# Side-chain swaps in a minibinder against PdxT

The target is pyridoxal 5'-phosphate synthase subunit PdxT from Actinomycetes.

Target sequence: MLVGIFALQGGVAEHADMVEQLGAHTRWVRKVEDFDGLDALILPGGESTTMNKLIDTFGLRERLARAVGEVPTLGTCAGLILLSQLGALDVDVKRNAFGPQVDSASMDLSWDGKAVRAAFIRAPKVTRVGPGVKVCSRLESGEIVGVRSGKTVGISFHPELTGDTTVHAELLDM

Starting binder sequence: QTALEEFKEIARRALEEAKDKDQLWDVFEYFMYMAYDNGGYPLSDDEAEDFIEYAAELFIDYFFNQ

Predicted starting complex, target first:
């Protein structure tokens, strides 16, 4: 099983370590041909405006949009925002939506009834979900931080920084 | 000199001194991680975004001109 990790900003090695711990192989995706033959795709976090600039600069937008439609995909933080922008998740997302008490903290969340150790760093929040989008995780205060539509998953937090493999394992089982 | 100006100067020198595209990627990823994903201390959120934009423009320039 070959998992592509979209490698235009940081967090790539952390996602790769988790995927390899789960018994799959990884590829850094930086060029159009790097999308070929993937079984799943991970869109790591970063700064969303700059990520879009790099996508356009390296000519990746059309191929990325197609790949997200072809294989199970996980987007974390800026990756969640990108999935919304591509239309792969029918959601609205607000950038940097949490105050300092949530950001820079780790906490336990529920992901479809499973405990997940989440780290929040300048995290976005989902402000609207459309038909066909399942809410998989919320904060106690009610804010949506995890969603799924078909084989596309978006989360506001960084399980790759806490070592919690729950969401990545779900991706690989799709 | 502010922390933001210091970060920009350090990043500029590191990107300029990179010997090939692989090292450019390594340097760029390090600064993206340090400024944004690893908390970005001591930069504020606005300063981190400013830094990230600055570093990305330099990275792109050096990537396509090396």
């Amino acid at each position: 099983m070959l998992v592509g990790i979209f490698a235009l900003q940081g967090g790539v090695a952390e996602h790769a370590d988790m995927v390899e711990q789960l018994g799959a192989h990884t590829r850094w995706v930086r060029k159009v041909e790097d999308f070929d033959g993937l079984d799943a795709l991970i869109l790591p976090g970063g700064e969303s405006t700059t990520m879009n600039k790099l996508i356009d600069t390296f000519g990746l937008r059309e191929r990325l949009a197609r790949a997200v439609g072809e294989v199970p995909t996980l987007g974390t933080c800026a990756g969640l925002i990108l999935l919304s922008q591509l239309g792969a998740l029918d959601v609205d997302v607000k950038r940097n939506a949490f105050g300092p008490q949530v950001d820079s903290a780790s906490m336990d969340l529920s992901w479809d009834g499973k405990a997940v150790r989440a780290a929040f760093i300048r995290a976005p929040k989902v402000t609207r979900v459309g038909p066909g989008v399942k809410v998989c995780s919320r904060l106690e205060s009610g804010e949506i931080v995890g969603v799924r539509s078909g084989k596309t998953v978006g989360i506001s937090f960084h399980p790759e920084l806490t070592g919690d493999t729950t969401v990545h394992a779900e991706l690989l089982d799709m | 000199q502010t922390a933001l100006e210091e970060f920009k100067e350090i990043a500029r020198r590191a990107l300029e001194e990179a010997k090939d595209k692989d090292q450019l990627w390594d340097v760029f990823e390090y600064f993206m991680y340090m400024a944004y994903d690893n908390g970005g201390y001591p930069l504020s959120d606005d300063e981190a975004e400013d830094f990230i934009e600055y570093a990305a423009e330099l990275f792109i320039d050096y990537f396509f001109n090396q």

Every structure and outcome here is computed by prediction, not measured in an assay.

## Trial 1: M32N and D37T

On the binder's second helix, M32 rests against target Q9, while D37 grazes target I121 and several glycines. The predicted outcome is a gain of affinity, and the variant becomes the parent sequence, on which further swaps are made.

N32 keeps the packing and hydrogen-bonds to Q9's side chain and backbone. T37 settles against I121, and binder Y36 trades target E47 for H158. Better polar pairing may help, but neither swap is tested alone.

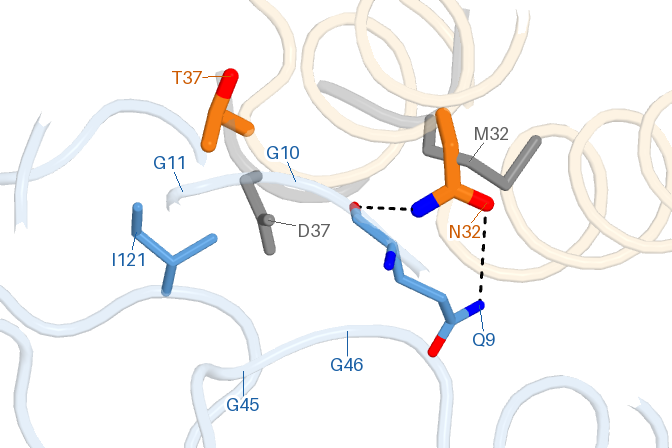
D37T and M32N near target Q9 and I121, with old side chains gray, new ones orange and target residues blue. These views use one predicted model apiece and draw its polar contacts as dashes; the text counts only contacts that most of the models share.

## Trial 2: E29V

Binder E29, on helix 2, touches target G10 and forms a salt bridge with target R30. The swap is a predicted improvement and is kept.

V29 packs against target V12, and binder Y33 gains contacts with target E160 and L161. A compact hydrophobic side chain seems to suit this spot enough to outweigh the lost bridge.

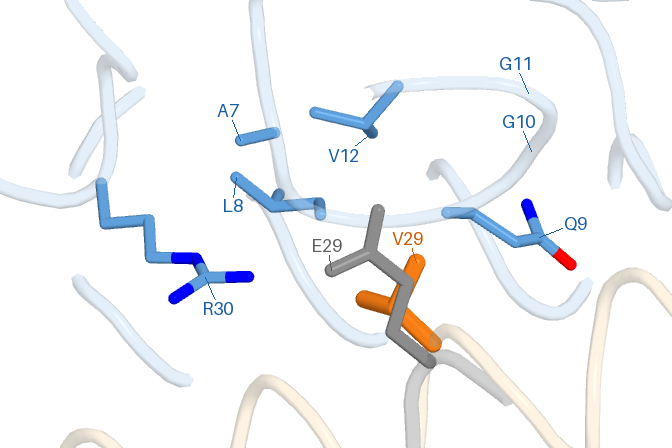
E29V beside target G10, V12 and R30.

## Trial 3: F64W

Binder F64, late in helix 3, lies against target T57 and F58. All told, the variant is predicted to bind more weakly and is dropped.

W64 retains only F58, suggesting that the larger ring fits less well.

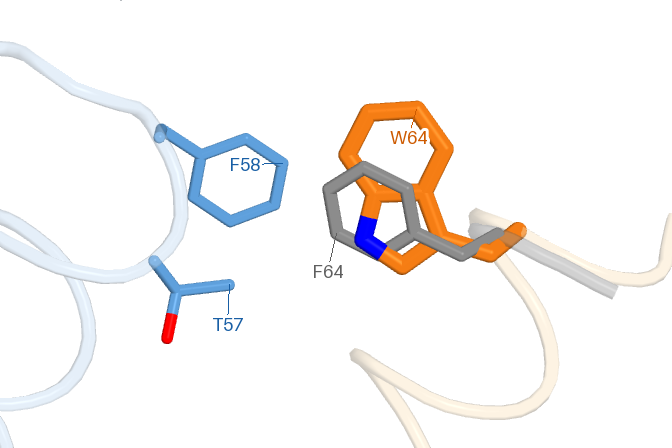
F64W beside target T57 and F58.

## Trial 4: N38R and F59L

Binder loop residue N38 has no steady partner, while F59 on helix 3 contacts target L54 and F58. The computed outcome is an improvement, and both swaps join the parent sequence.

R38 sits near the like-charged target R122, and L59 only brushes L54 and F58, so neither explains the gain directly. Binder W25 now reaches L54, perhaps because leucine leaves it room.

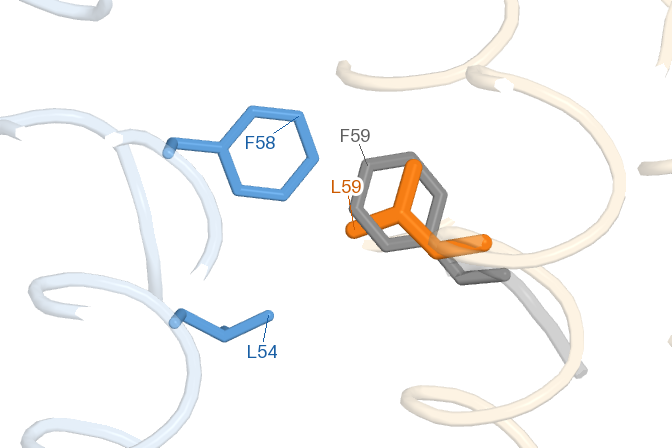
F59L beside target L54 and F58.

## Trial 5: W25M and A56H

Binder W25, on helix 2, spans target L8, R30, L54 and F58, while A56 on helix 3 skims target T50 and L54. Relative to the parent sequence, predicted affinity is lowered, and neither swap is kept.

M25 loses L54. H56 presses against target T50, K53 and L54, while binder E57 loses its salt bridge to K53 and binder I60 leaves L54. Either swap could contribute.

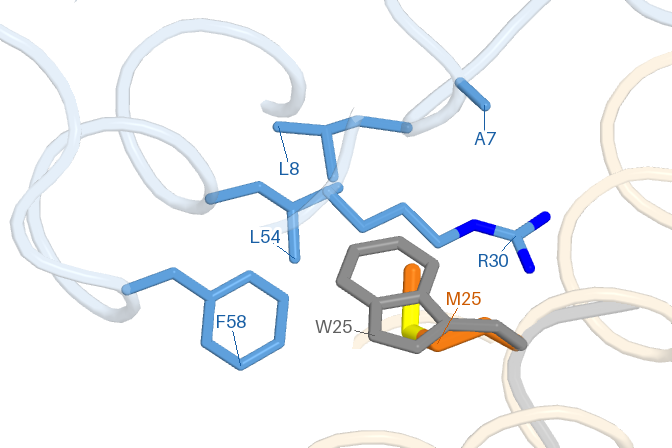
W25M among target L8, R30, L54 and F58.

## Trial 6: A56H

Binder A56, lightly touching target T50 and L54, now changes alone. Against the parent sequence, modelled binding is far weaker, so alanine stays.

Histidine makes the same new contacts, and binder E57 and I60 suffer the same losses. Its bulk probably crowds out its neighbours' interactions.

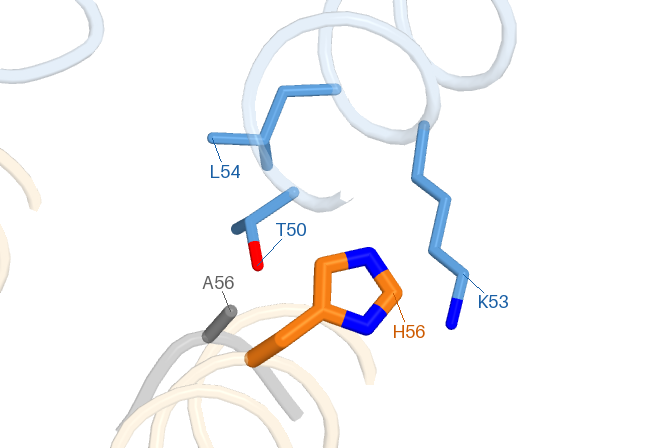
A56H beside target T50, K53 and L54.

## Trial 7: W25M and G40F

Binder W25 covers target L8, R30, L54 and F58, whereas loop residue G40 has no lasting contact. The prediction is a loss of affinity, and the pair is discarded.

M25 again misses L54, and F40 finds no partner. Losing the broad ring is a plausible cause, though replacing a flexible glycine could also strain the loop.

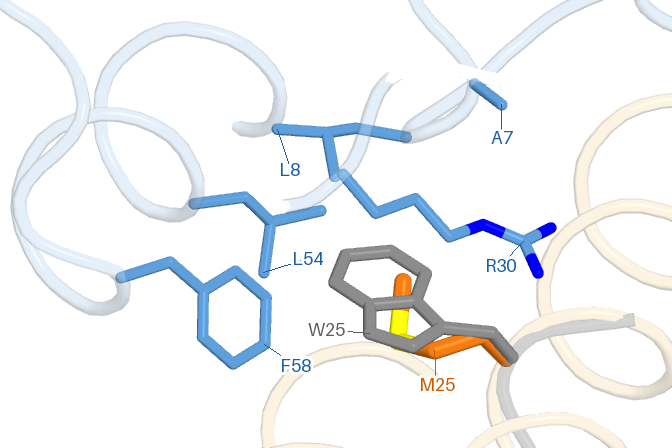
W25M near target L8, R30, L54 and F58.

## Trial 8: W25M and L59F

The same swap of binder W25 now accompanies a return to phenylalanine at L59, which grazes target L54 and F58. This is a large predicted setback, and the parent sequence stands.

F59 regains its packing, but M25 holds only target R30. Positions 25 and 59 may compete for space over one hydrophobic patch.

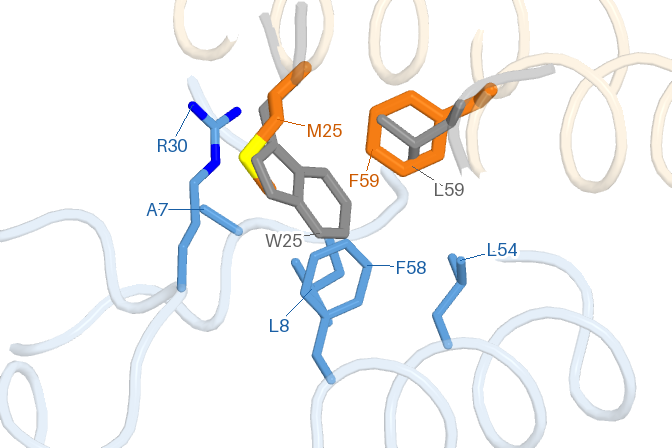
W25M and L59F around target L8, R30, L54 and F58.

## Trial 9: D22E and A56H

Binder D22, on helix 2, just reaches target R30, and A56 skims target T50 and L54. Overall, the variant is expected to bind far more weakly and is set aside.

E22 remains marginal. H56 again meets target T50, K53 and L54, while binder I52 loses T50. Given trial 6, histidine is the likelier cause.

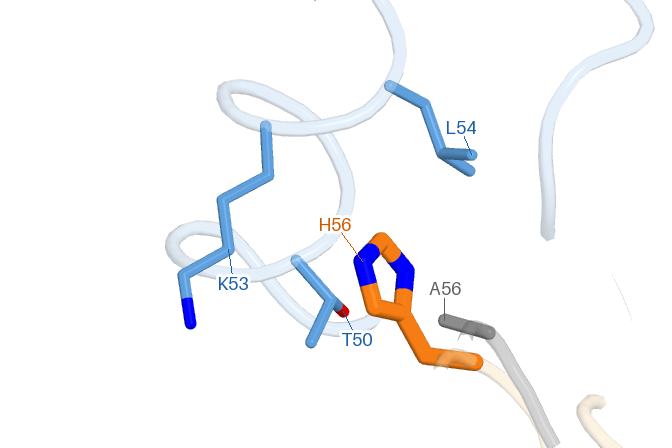
A56H near target T50, K53 and L54.

## Trial 10: A48I

Binder A48, on helix 3, makes no consistent target contact. The computed outcome is essentially no change, so alanine remains.

I48 only brushes target R122, probably burying too little surface to matter.

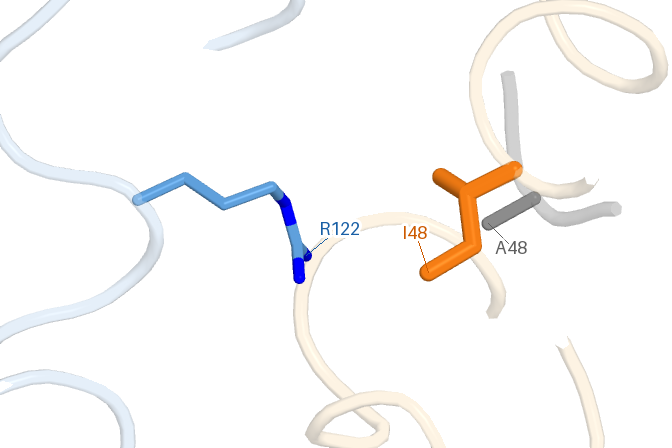
A48I beside target R122.

## Trial 11: Y30R

Consider binder Y30, on helix 2 and without a steady partner. With arginine there, predicted affinity is neither clearly raised nor lowered, and the swap is not kept.

The new arginine forms a salt bridge with target E14. Such pairs may gain little when water already solvates both charges well.

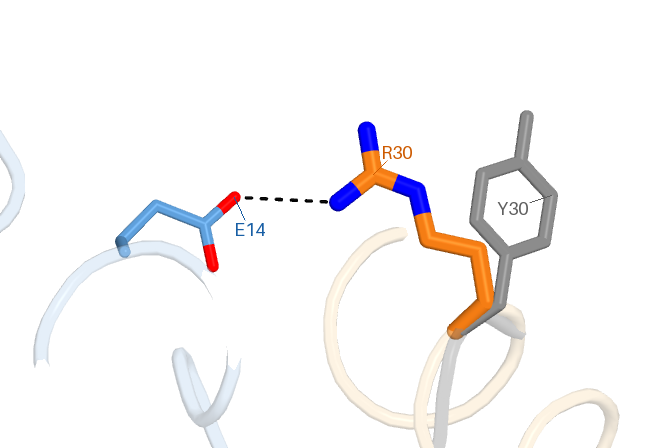
Binder swap Y30R beside target E14.

## Trial 12: V29H and I60S

Binder V29 nestles against target L8 and V12, and I60 on helix 3 against target L54 and T57. Compared with the parent sequence, predicted binding is far weaker, and both swaps are dropped.

The variant cannot be placed reliably on the target, so its contacts are unknown. Making two hydrophobic contact residues polar plausibly weakens packing from both helices.

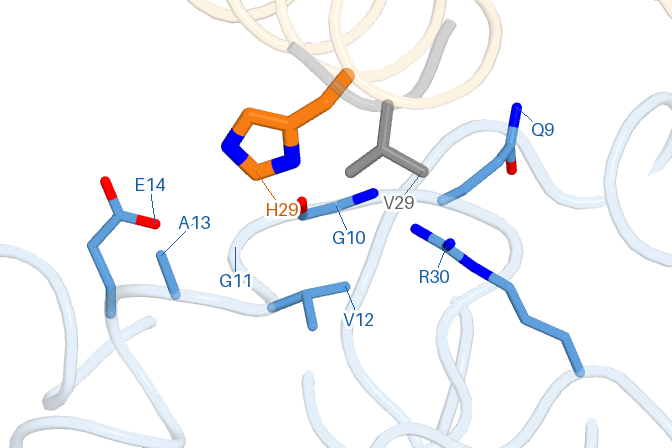
V29H with target G10, V12 and R30.

## Trial 13: V29Y and D45I

Binder V29 contacts target L8 and V12, while D45 on helix 3 pairs with target R122. The predicted outcome is a large loss of affinity, leaving the parent sequence unchanged.

Y29 reaches target W28 and hydrogen-bonds to the backbone of target G10 and V12, but I45 cannot form the salt bridge. The missing charge, tyrosine's bulk or both may outweigh the added contacts.

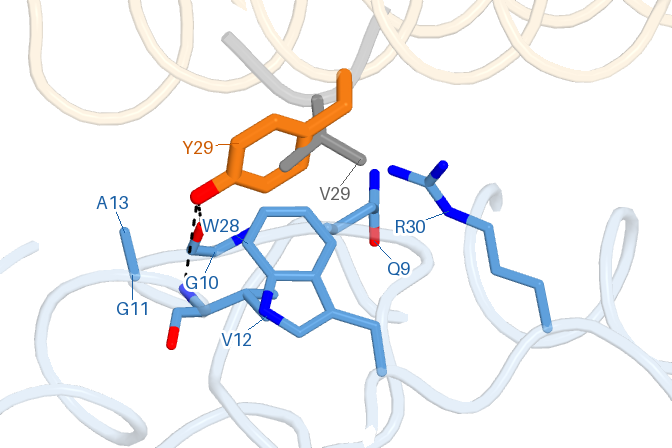
V29Y among target Q9, G10, V12 and W28.

## Trial 14: E57K and L59H

On helix 3, binder E57 bridges to target K53, and L59 lightly touches target L54 and F58. The pair is a large computed setback and is rejected.

K57 loses the bridge. H59 packs against L54 and F58, while binder W25 and F28 lose L54. Charge repulsion and a polar ring on a hydrophobic patch are both plausible costs.

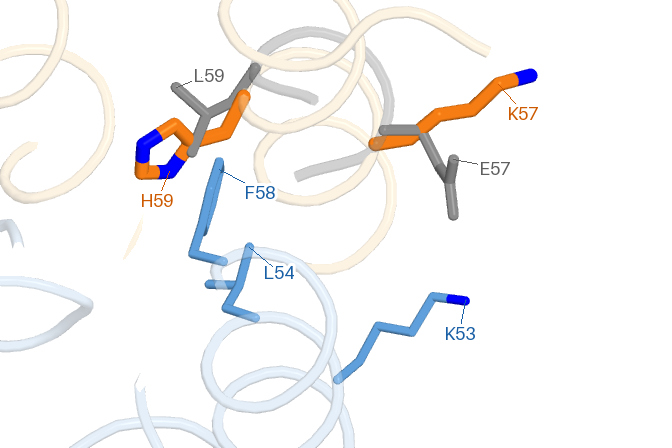
L59H and E57K near target K53, L54 and F58.

## Trial 15: N32R and E53D

Binder N32 hydrogen-bonds to target Q9, while E53 on helix 3 has no regular partner. All told, the variant is predicted to bind far more weakly and is discarded.

No dependable binding arrangement emerges to explain this. Arginine may be too long for asparagine's site, though aspartate could also destabilize helix 3.

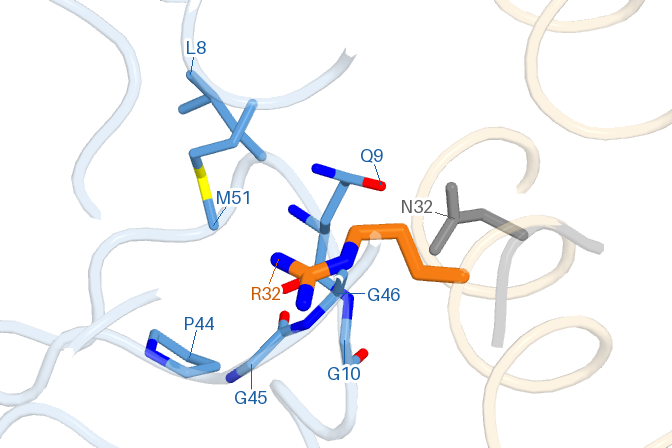
N32R near target Q9 and G10, with the variant laid onto the parent sequence's pose.

## Trial 16: Y33W and I60M

Binder Y33 lies across target G10, G11, E14 and L161 and hydrogen-bonds to target E160. Binder I60 contacts target L54 and T57. Modelled binding is about unchanged, and neither swap is carried forward.

W33 hydrogen-bonds to E14 instead and reaches target H158, while M60 adds target K53 and F58. Binder Y36 loses H158 and binder W25 loses L54, so gains and losses may cancel.

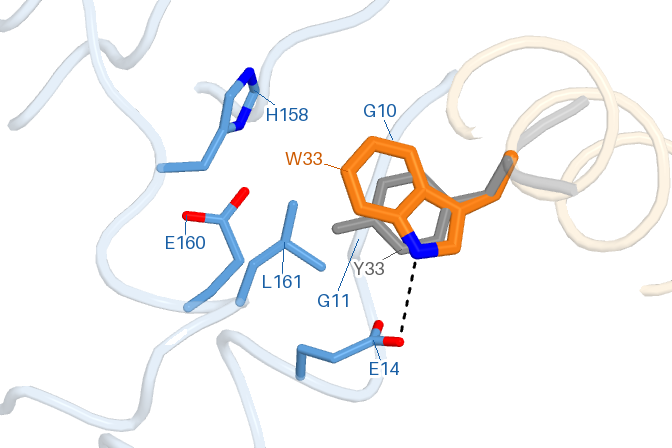
Y33W among target E14, H158, E160 and L161.

## Trial 17: E57K and I60L

Binder E57 pairs with target K53, and I60 rests on target L54 and T57. Relative to the parent sequence, predicted affinity is sharply lowered, and the pair is dropped.

L60 keeps both contacts and adds target F58, but K57 has no steady partner. Binder N32 and Y36 also lose hydrogen bonds. The charge reversal shared with trial 14 is the main suspect, although it is never isolated.

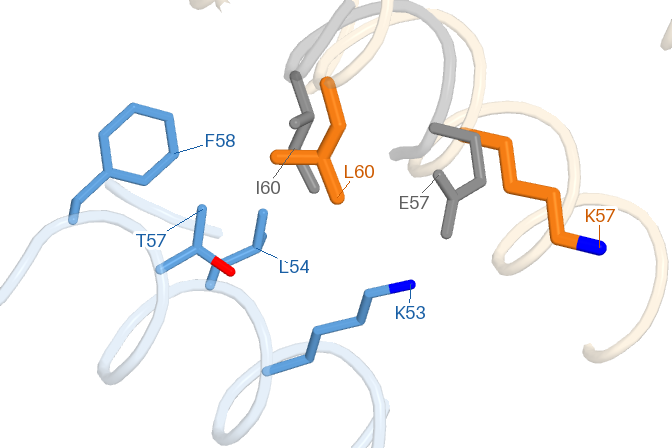
I60L and E57K near target K53, L54, T57 and F58.

## The final design

The best design carries E29V, M32N, D37T, N38R and F59L. It has a confidently modelled interface and is predicted to bind far better than the start.

Final sequence: QTALEEFKEIARRALEEAKDKDQLWDVFVYFNYMAYTRGGYPLSDDEAEDFIEYAAELLIDYFFNQ

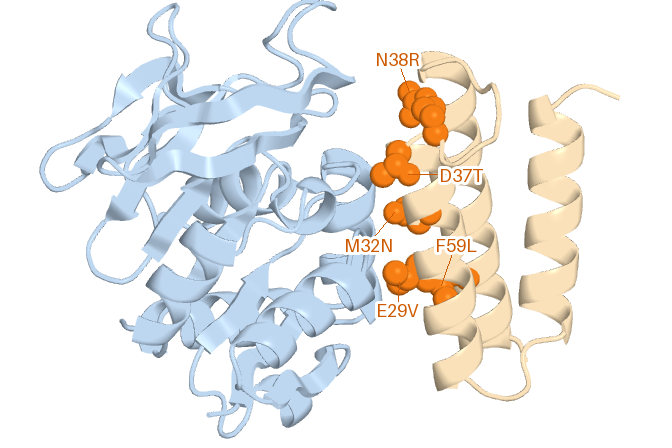
The whole final complex, with the target pale blue, the binder pale orange and side chains that differ from the start as orange spheres.

## What this target wants from a binder

On binder helix 2, the predictions favor a broad aromatic at 25 over target L8, R30, L54 and F58, a compact hydrophobe at 29 against target V12, and a short hydrogen-bonding residue at 32 for target Q9. Binder Y33 and Y36 combine ring packing with hydrogen bonds to target E160 and H158.

On helix 3, they favor keeping acids at 45 and 57 opposite target R122 and K53, a small residue at 56, leucine at 59, a hydrophobe at 60 and phenylalanine at 64. Several of these preferences rest on paired swaps and remain inferences.

The predictions disfavor histidine at 56 and tryptophan at 64 and, less certainly, methionine at 25, arginine at 32, lysine at 57 and rings at 29 or 59. New contacts seem to bring little when they displace those of neighbouring residues.